Researcher: One glutamate stands out at this site: it puts a negative charge on a target helix lined with methionines. The target is the fluoroacetyl-CoA-specific thioesterase-like domain-containing protein from Desulfarculaceae, and the binder is an 83-residue miniprotein.

Target sequence: MSQLTPGLKGQLGKLVETADLASAYGNPGVDVLSSMTLMTLLEGSCLRAIEGGLEPGQMTVGARMEMDHLAPTPASFTVTATAELLEVKGPKLVFAVSAHDGVEQVARGRHVRFVVEHERFFQGVTQKAAKRSEV

Starting binder, the first parent sequence: NDAFAENLAQWARDRFYALVYAIIEYYDDDDVDVDLDFDINVYEDDGYLKAKAELNFYLYDEDGDELEYAPLEVIYTRNPYYN

How does the binder meet that glutamate?

Modeller: With Arg15 on its first helix, which is modelled in a salt bridge with target Glu43. The same helix lays Phe4, Asn7 and Trp11 near target Met36, while the binder's third strand pairs with the target strand running from Ala63 to His69. Structures and outcomes here are all computed; no experiment has tested any of them.

Researcher: Start with helix 1. What does Asn7Met do?

Modeller: Computed binding goes down sharply, so the parent sequence stays. Asn7 touches target Tyr25 and Met36, and its side chain hydrogen-bonds to the backbone of Tyr25. The mutant has no reliably predicted placement. A likely reason is that methionine cannot replace that hydrogen bond.

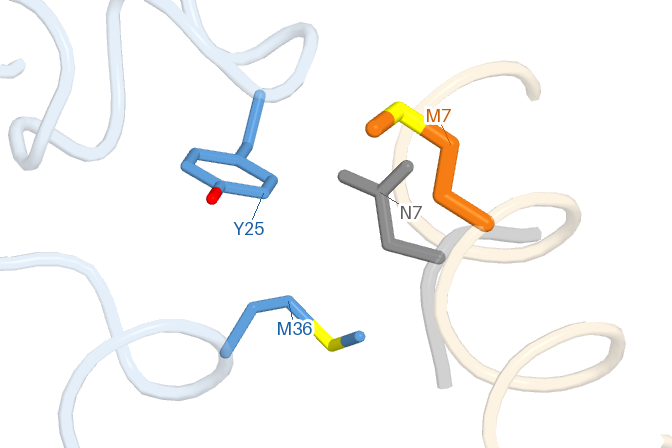
Asn7Met near target Tyr25 and Met36, with the old side chain in gray, the new one in orange and the target's residues in blue. The close-ups each come from a single predicted structure, whose polar contacts are dashed; a bond that most other predictions lack is treated as absent in the text.

Researcher: And Arg15Asn, further along the helix and facing Glu43?

Modeller: The modelled interface deteriorates badly, and Arg15 is kept. Asparagine is shorter and uncharged, so it cannot form the salt bridge with target Glu43. That loss probably matters, although the mutant's pose is too uncertain to show what takes its place.

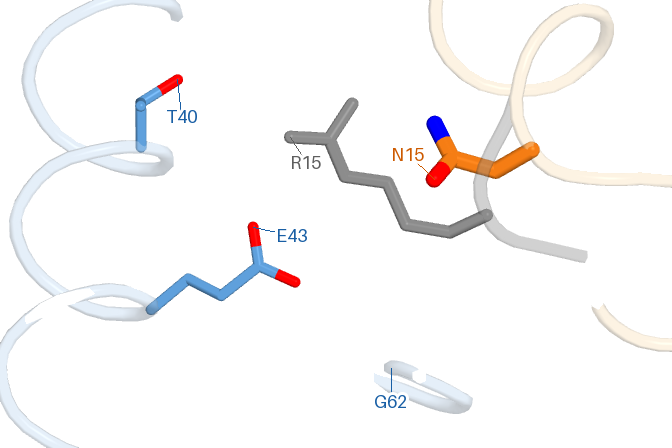
Arg15Asn, with target Thr40, Glu43 and Gly62.

Researcher: Now strand 3. Consider Ile75Met.

Modeller: This is another large drop in computed binding, and the parent sequence is unchanged. Ile75 pairs through its backbone with target Met65 and Met67, and its side chain rests on Glu66. No trustworthy pose emerges for the mutant. Methionine is also hydrophobic, so the contacts alone don't explain the size of the loss.

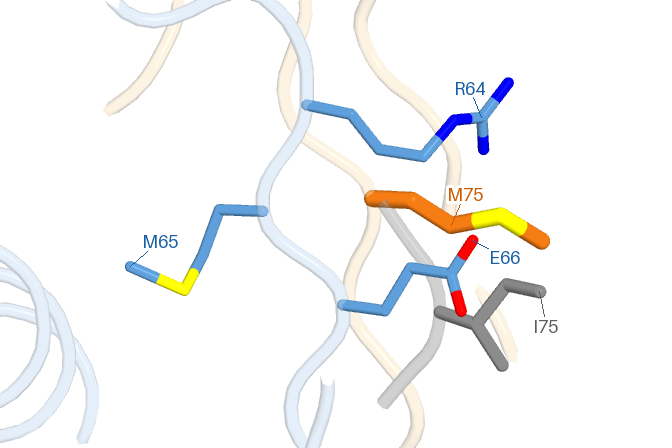
Ile75Met, beside target Arg64, Met65 and Glu66.

Researcher: Back at position 7, what about Asn7Arg?

Modeller: Computed binding goes down, and Asn7 remains. The original side chain is compact and polar, bonding to the backbone of target Tyr25 while touching Met36. Arginine can also hydrogen-bond, but its extra length and charge may suit this spot poorly. The model gives no dependable position for it.

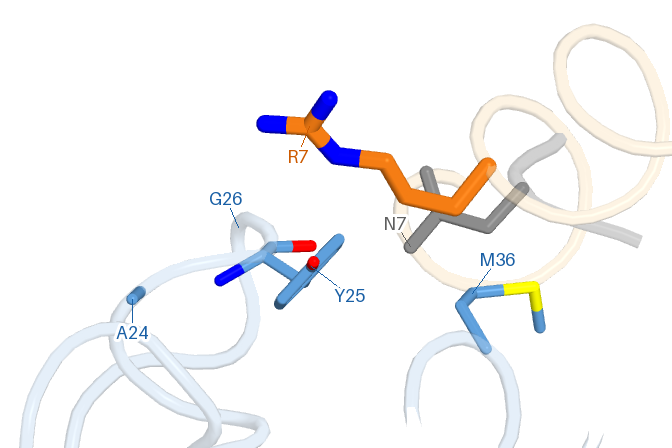
Asn7Arg, near target Ala24, Tyr25, Gly26 and Met36.

Researcher: Near the binder's C-terminus, Tyr82 sits in a loop. Try Tyr82Asp.

Modeller: The modelled interface deteriorates by a wide margin, so Tyr82 stays. Its ring covers target His69, Leu70, Ala71 and Pro72, and its side chain hydrogen-bonds to the backbone of Ala71. Aspartate is small and charged, and presumably cannot cover that largely nonpolar patch. The mutant's own contacts can't be read with confidence.

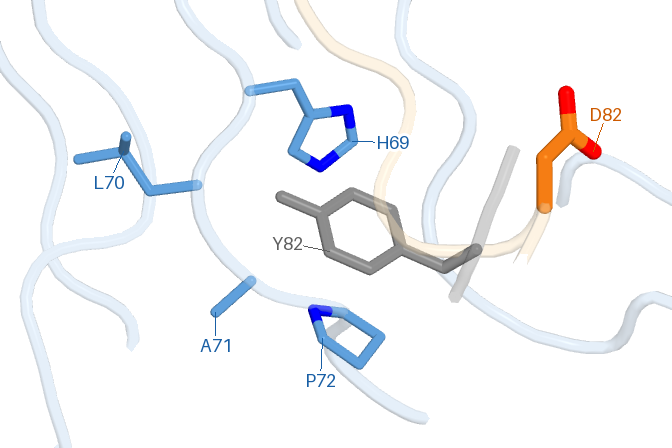
Tyr82Asp, with target His69, Leu70, Ala71 and Pro72.

Researcher: Next is a double mutant, Phe4Val + Ile75His, on helix 1 and strand 3.

Modeller: Down goes computed binding, by a large amount, and neither replacement is carried forward. Phe4 lies against target Met36, and Ile75 against Glu66. Valine offers less surface and histidine is more polar, so either could hurt. The pair can't be separated, and the predicted pose is unreliable.

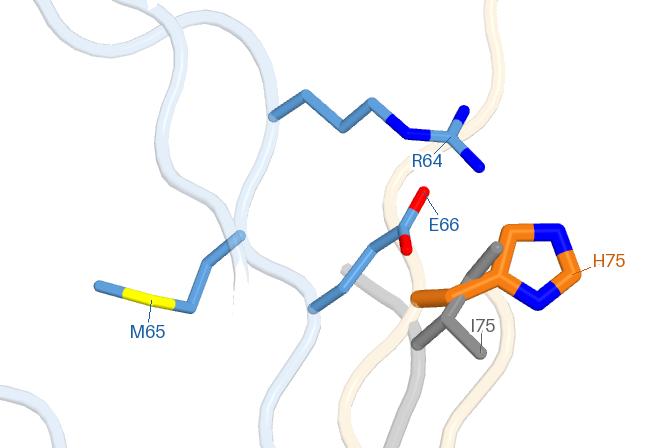
Ile75His from the double mutant, laid onto the earlier design's pose, with target Arg64, Met65 and Glu66.

Researcher: What about Ala18Gly + Arg78Lys, again joining helix 1 and strand 3?

Modeller: The modelled interface deteriorates, and the parent sequence holds. Ala18 touches target Val61, a contact glycine has no side chain to make. Arg78 lies beside target His69, where lysine keeps the positive charge. Which replacement does the damage is unclear, since the mutant has no settled pose.

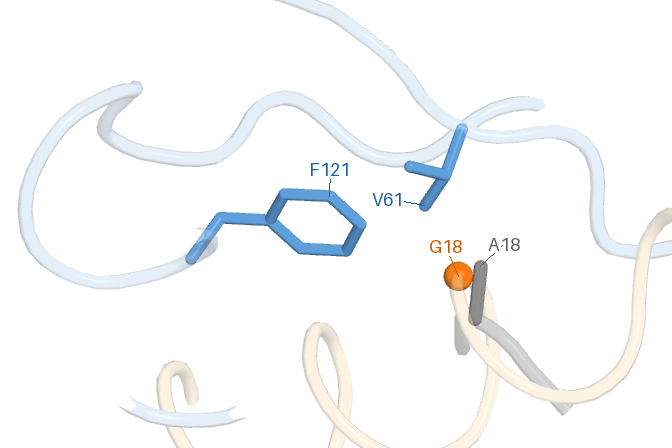
Ala18Gly from the double mutant, near target Val61 and Phe121.

Researcher: Take position 78 alone, then, with Arg78Gly.

Modeller: Computed binding goes up by a large amount, and Gly78 enters the parent sequence. The contacts don't account for it: glycine only grazes target His69, and the hydrogen bonds from Tyr76 and Asn79 to His69 disappear. One possible inference is that a long, charged side chain is unwelcome here, and removing it outweighs those losses.

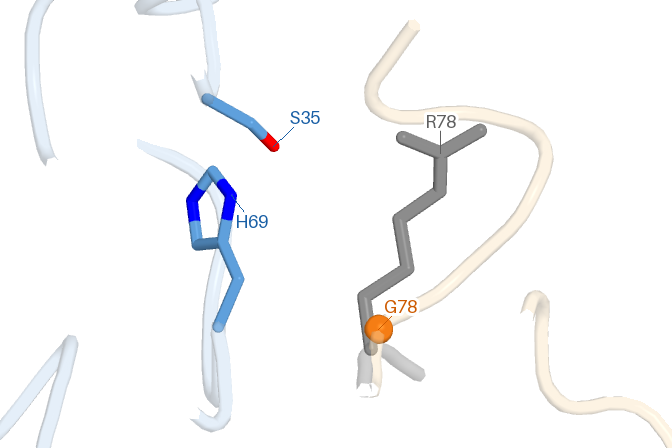
Arg78Gly, with target Ser35 and His69.

Researcher: With Gly78 in place, how does Phe16Ala on helix 1 fare?

Modeller: The modelled interface deteriorates severely, so Phe16 stays. In this parent sequence Phe16 makes only slight contact with target Gly62 and Ala63; alanine makes no steady contact, and Leu8 also loses its hold on Met39. The lost bulk may matter, but such modest contacts don't fully explain so large a drop.

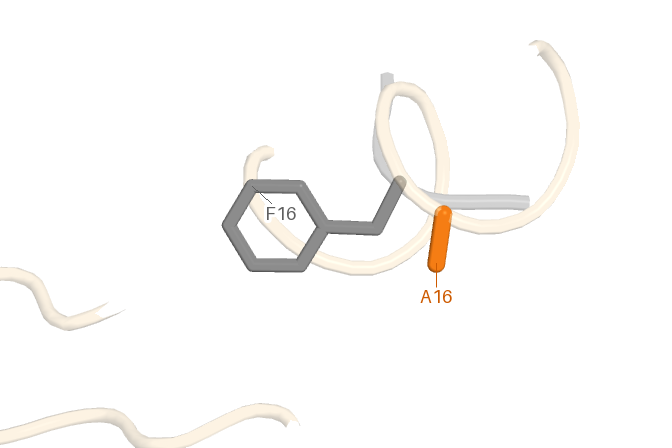
Phe16Ala, with the old binder laid onto the new pose and no target residue close enough to be drawn.

Researcher: And Tyr76Leu, on strand 3?

Modeller: Computed binding goes down steeply; Tyr76 is retained. Tyrosine hydrogen-bonds to target Ser35 and rests on Ser35, Met67 and His69. Leucine still reaches Ser35 and Met67, but it has no hydroxyl for the hydrogen bond and loses His69. That missing polar group is a plausible cause. A new backbone hydrogen bond from Asn83 to target Asn27 doesn't compensate.

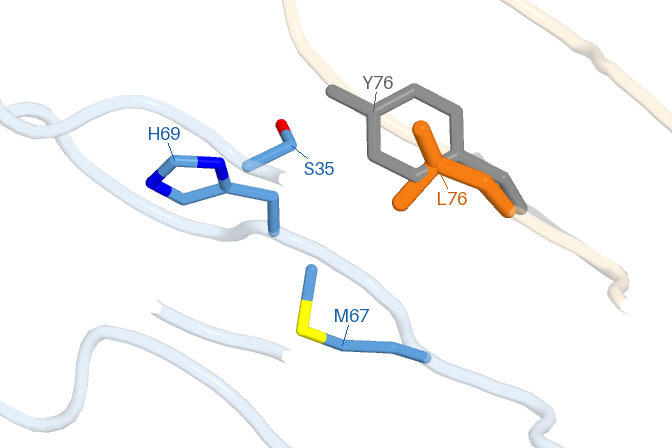
Tyr76Leu, beside target Ser35, Met67 and His69.

Researcher: Return to position 4 with Phe4Met alone.

Modeller: The modelled interface deteriorates, and Phe4 stays in the parent sequence. Methionine still lies against target Met36, yet Leu8 loses its contact with that residue. Asn83 gains a backbone hydrogen bond to Asn27. Perhaps the flexible methionine fills the space less well than the flat aromatic ring.

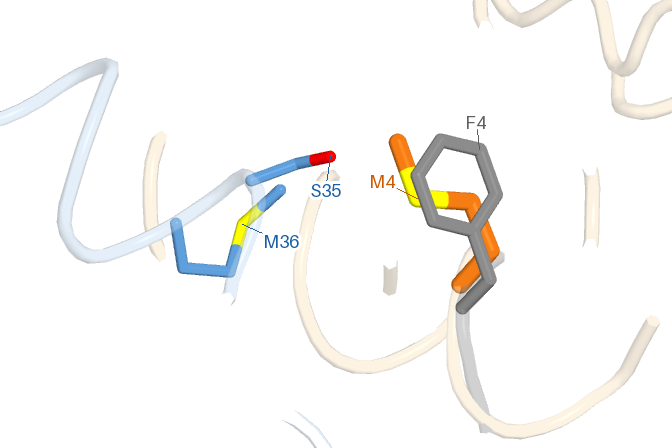
Phe4Met, with target Ser35 and Met36.

Researcher: Now combine Tyr26Gln, at the far end of helix 1, with Leu72Tyr on strand 3.

Modeller: Computed binding goes up, and both replacements join the parent sequence. Residue 26 just brushes target Arg120 before and after. At position 72, leucine touches Ala63, while tyrosine covers Gly62 as well. Trp11 and Arg15 also come to rest on Glu43, though Ala3 loses Gly26 and Leu8 loses Met39. The broader tyrosine contact may help, but the two replacements aren't tested apart.

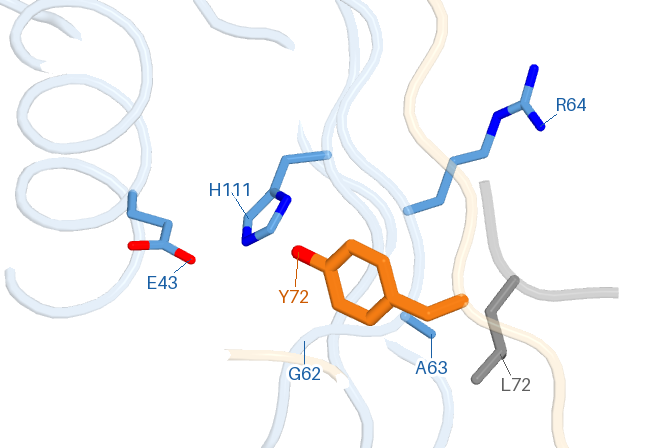
Leu72Tyr from the double mutant, near target Glu43, Gly62, Ala63, Arg64 and His111.

Researcher: From that new parent sequence, what does Gln26Arg do?

Modeller: Computed binding is essentially unchanged, so Gln26 is kept. Either side chain makes only marginal contact with target Arg120, which may be why the swap matters little. Trp11 loses its contact with Glu43 without a visible penalty.

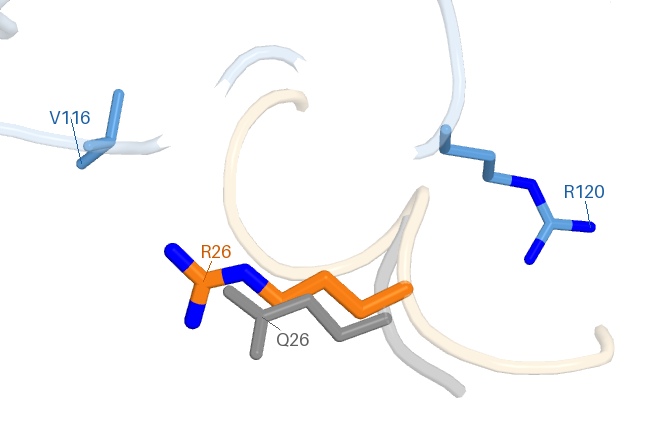
Gln26Arg, with target Val116 and Arg120.

Researcher: Try Ile75Leu + Tyr81Asp, on strand 3 and in the loop after it.

Modeller: The modelled interface neither improves nor deteriorates noticeably, and the parent sequence stands. Leu75 keeps the backbone pairing with target Met65 and Met67 and the contact with Glu66. Residue 81 hardly meets Val30 in either form. Leucine resembles isoleucine in size and polarity, which fits the flat result, although an offsetting effect from Tyr81Asp can't be excluded.

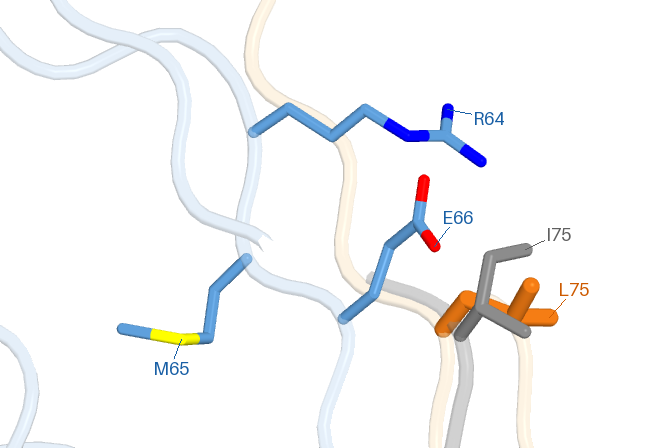
Ile75Leu from the double mutant, near target Arg64, Met65 and Glu66.

Researcher: And Asn7Gln + Thr77Ser, on helix 1 and strand 3?

Modeller: This mutant comes out level with the parent sequence, which is not replaced. Gln7 preserves the side-chain hydrogen bond to the backbone of target Tyr25 and the contacts with Tyr25 and Met36. Ser77 preserves the backbone pairing with Met67 and His69. Both replacements keep the polar character of the originals, a likely reason for the small effect.

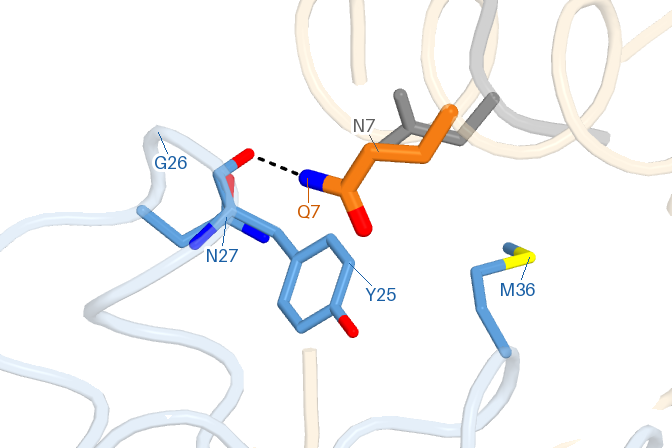
Asn7Gln from the double mutant, with target Tyr25, Gly26, Asn27 and Met36.

Researcher: What follows from Tyr21Arg + Gly78Ala, on helix 1 and strand 3?

Modeller: Computed binding goes down, and both original residues remain. Arg21 still lies against target Phe121, and Ala78 grazes His69 much as glycine does. Elsewhere, Asn83 loses a hydrogen bond to Ser35. Trading an aromatic ring for a charge beside Phe121 could be unfavorable, but the pair leaves the cause open.

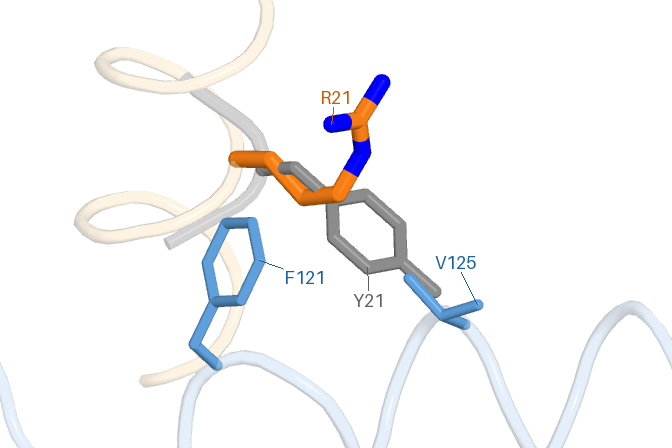
Tyr21Arg from the double mutant, beside target Phe121 and Val125.

Researcher: Consider the terminal loop residue, with Asn83Tyr.

Modeller: The modelled interface deteriorates, so Asn83 stays. Asparagine hydrogen-bonds through its backbone to target Asn27, and through its side chain to Ser35, including that residue's backbone. Tyrosine has only glancing contacts with Ala22, Asn27, Ser34 and Ser35, and Tyr21 loses Phe121. The larger ring probably doesn't fit where the small amide did.

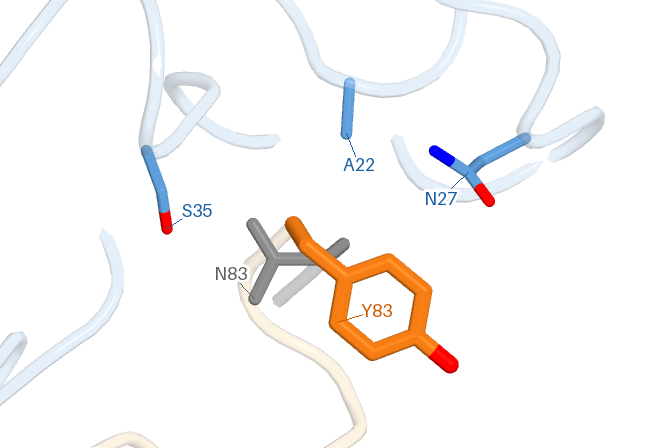
Asn83Tyr, with target Ala22, Asn27 and Ser35.

Researcher: Which design is best overall?

Modeller: The one carrying Arg78Gly, Tyr26Gln and Leu72Tyr. Its computed binding is far above that of the starting binder.

Final binder: NDAFAENLAQWARDRFYALVYAIIEQYDDDDVDVDLDFDINVYEDDGYLKAKAELNFYLYDEDGDELEYAPYEVIYTGNPYYN

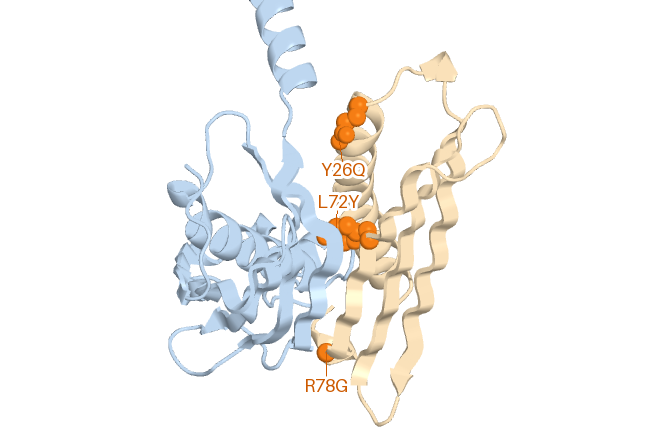
The whole final complex, with the target in pale blue, the binder in pale orange and the side chains that differ from the start as orange spheres.

Researcher: So what does this target want from a binder?

Modeller: On helix 1, the predictions favor an aromatic Phe4 against target Met36, a compact amide at position 7 to reach the backbone of Tyr25, and a positive charge at 15 to answer Glu43. They also favor bulk at 16. Methionine or arginine at 7, and an uncharged residue at 15, are best avoided.

Researcher: And on strand 3 and the loop?

Modeller: Backbone pairing with the target strand is the framework. Position 75 suits isoleucine, and leucine appears tolerated; methionine does not. Tyr76 needs both its ring and its hydroxyl, and Tyr82 should stay aromatic to cover His69 through Pro72. Asn83 suits a small amide near Asn27 and Ser35. At 78, glycine is strongly favored over arginine, while lysine and alanine were only seen in losing pairs. Tyr72 looks promising beside Gly62 and Ala63, but its benefit isn't separated from that of Gln26. Position 26 itself seems permissive, at least between glutamine and arginine.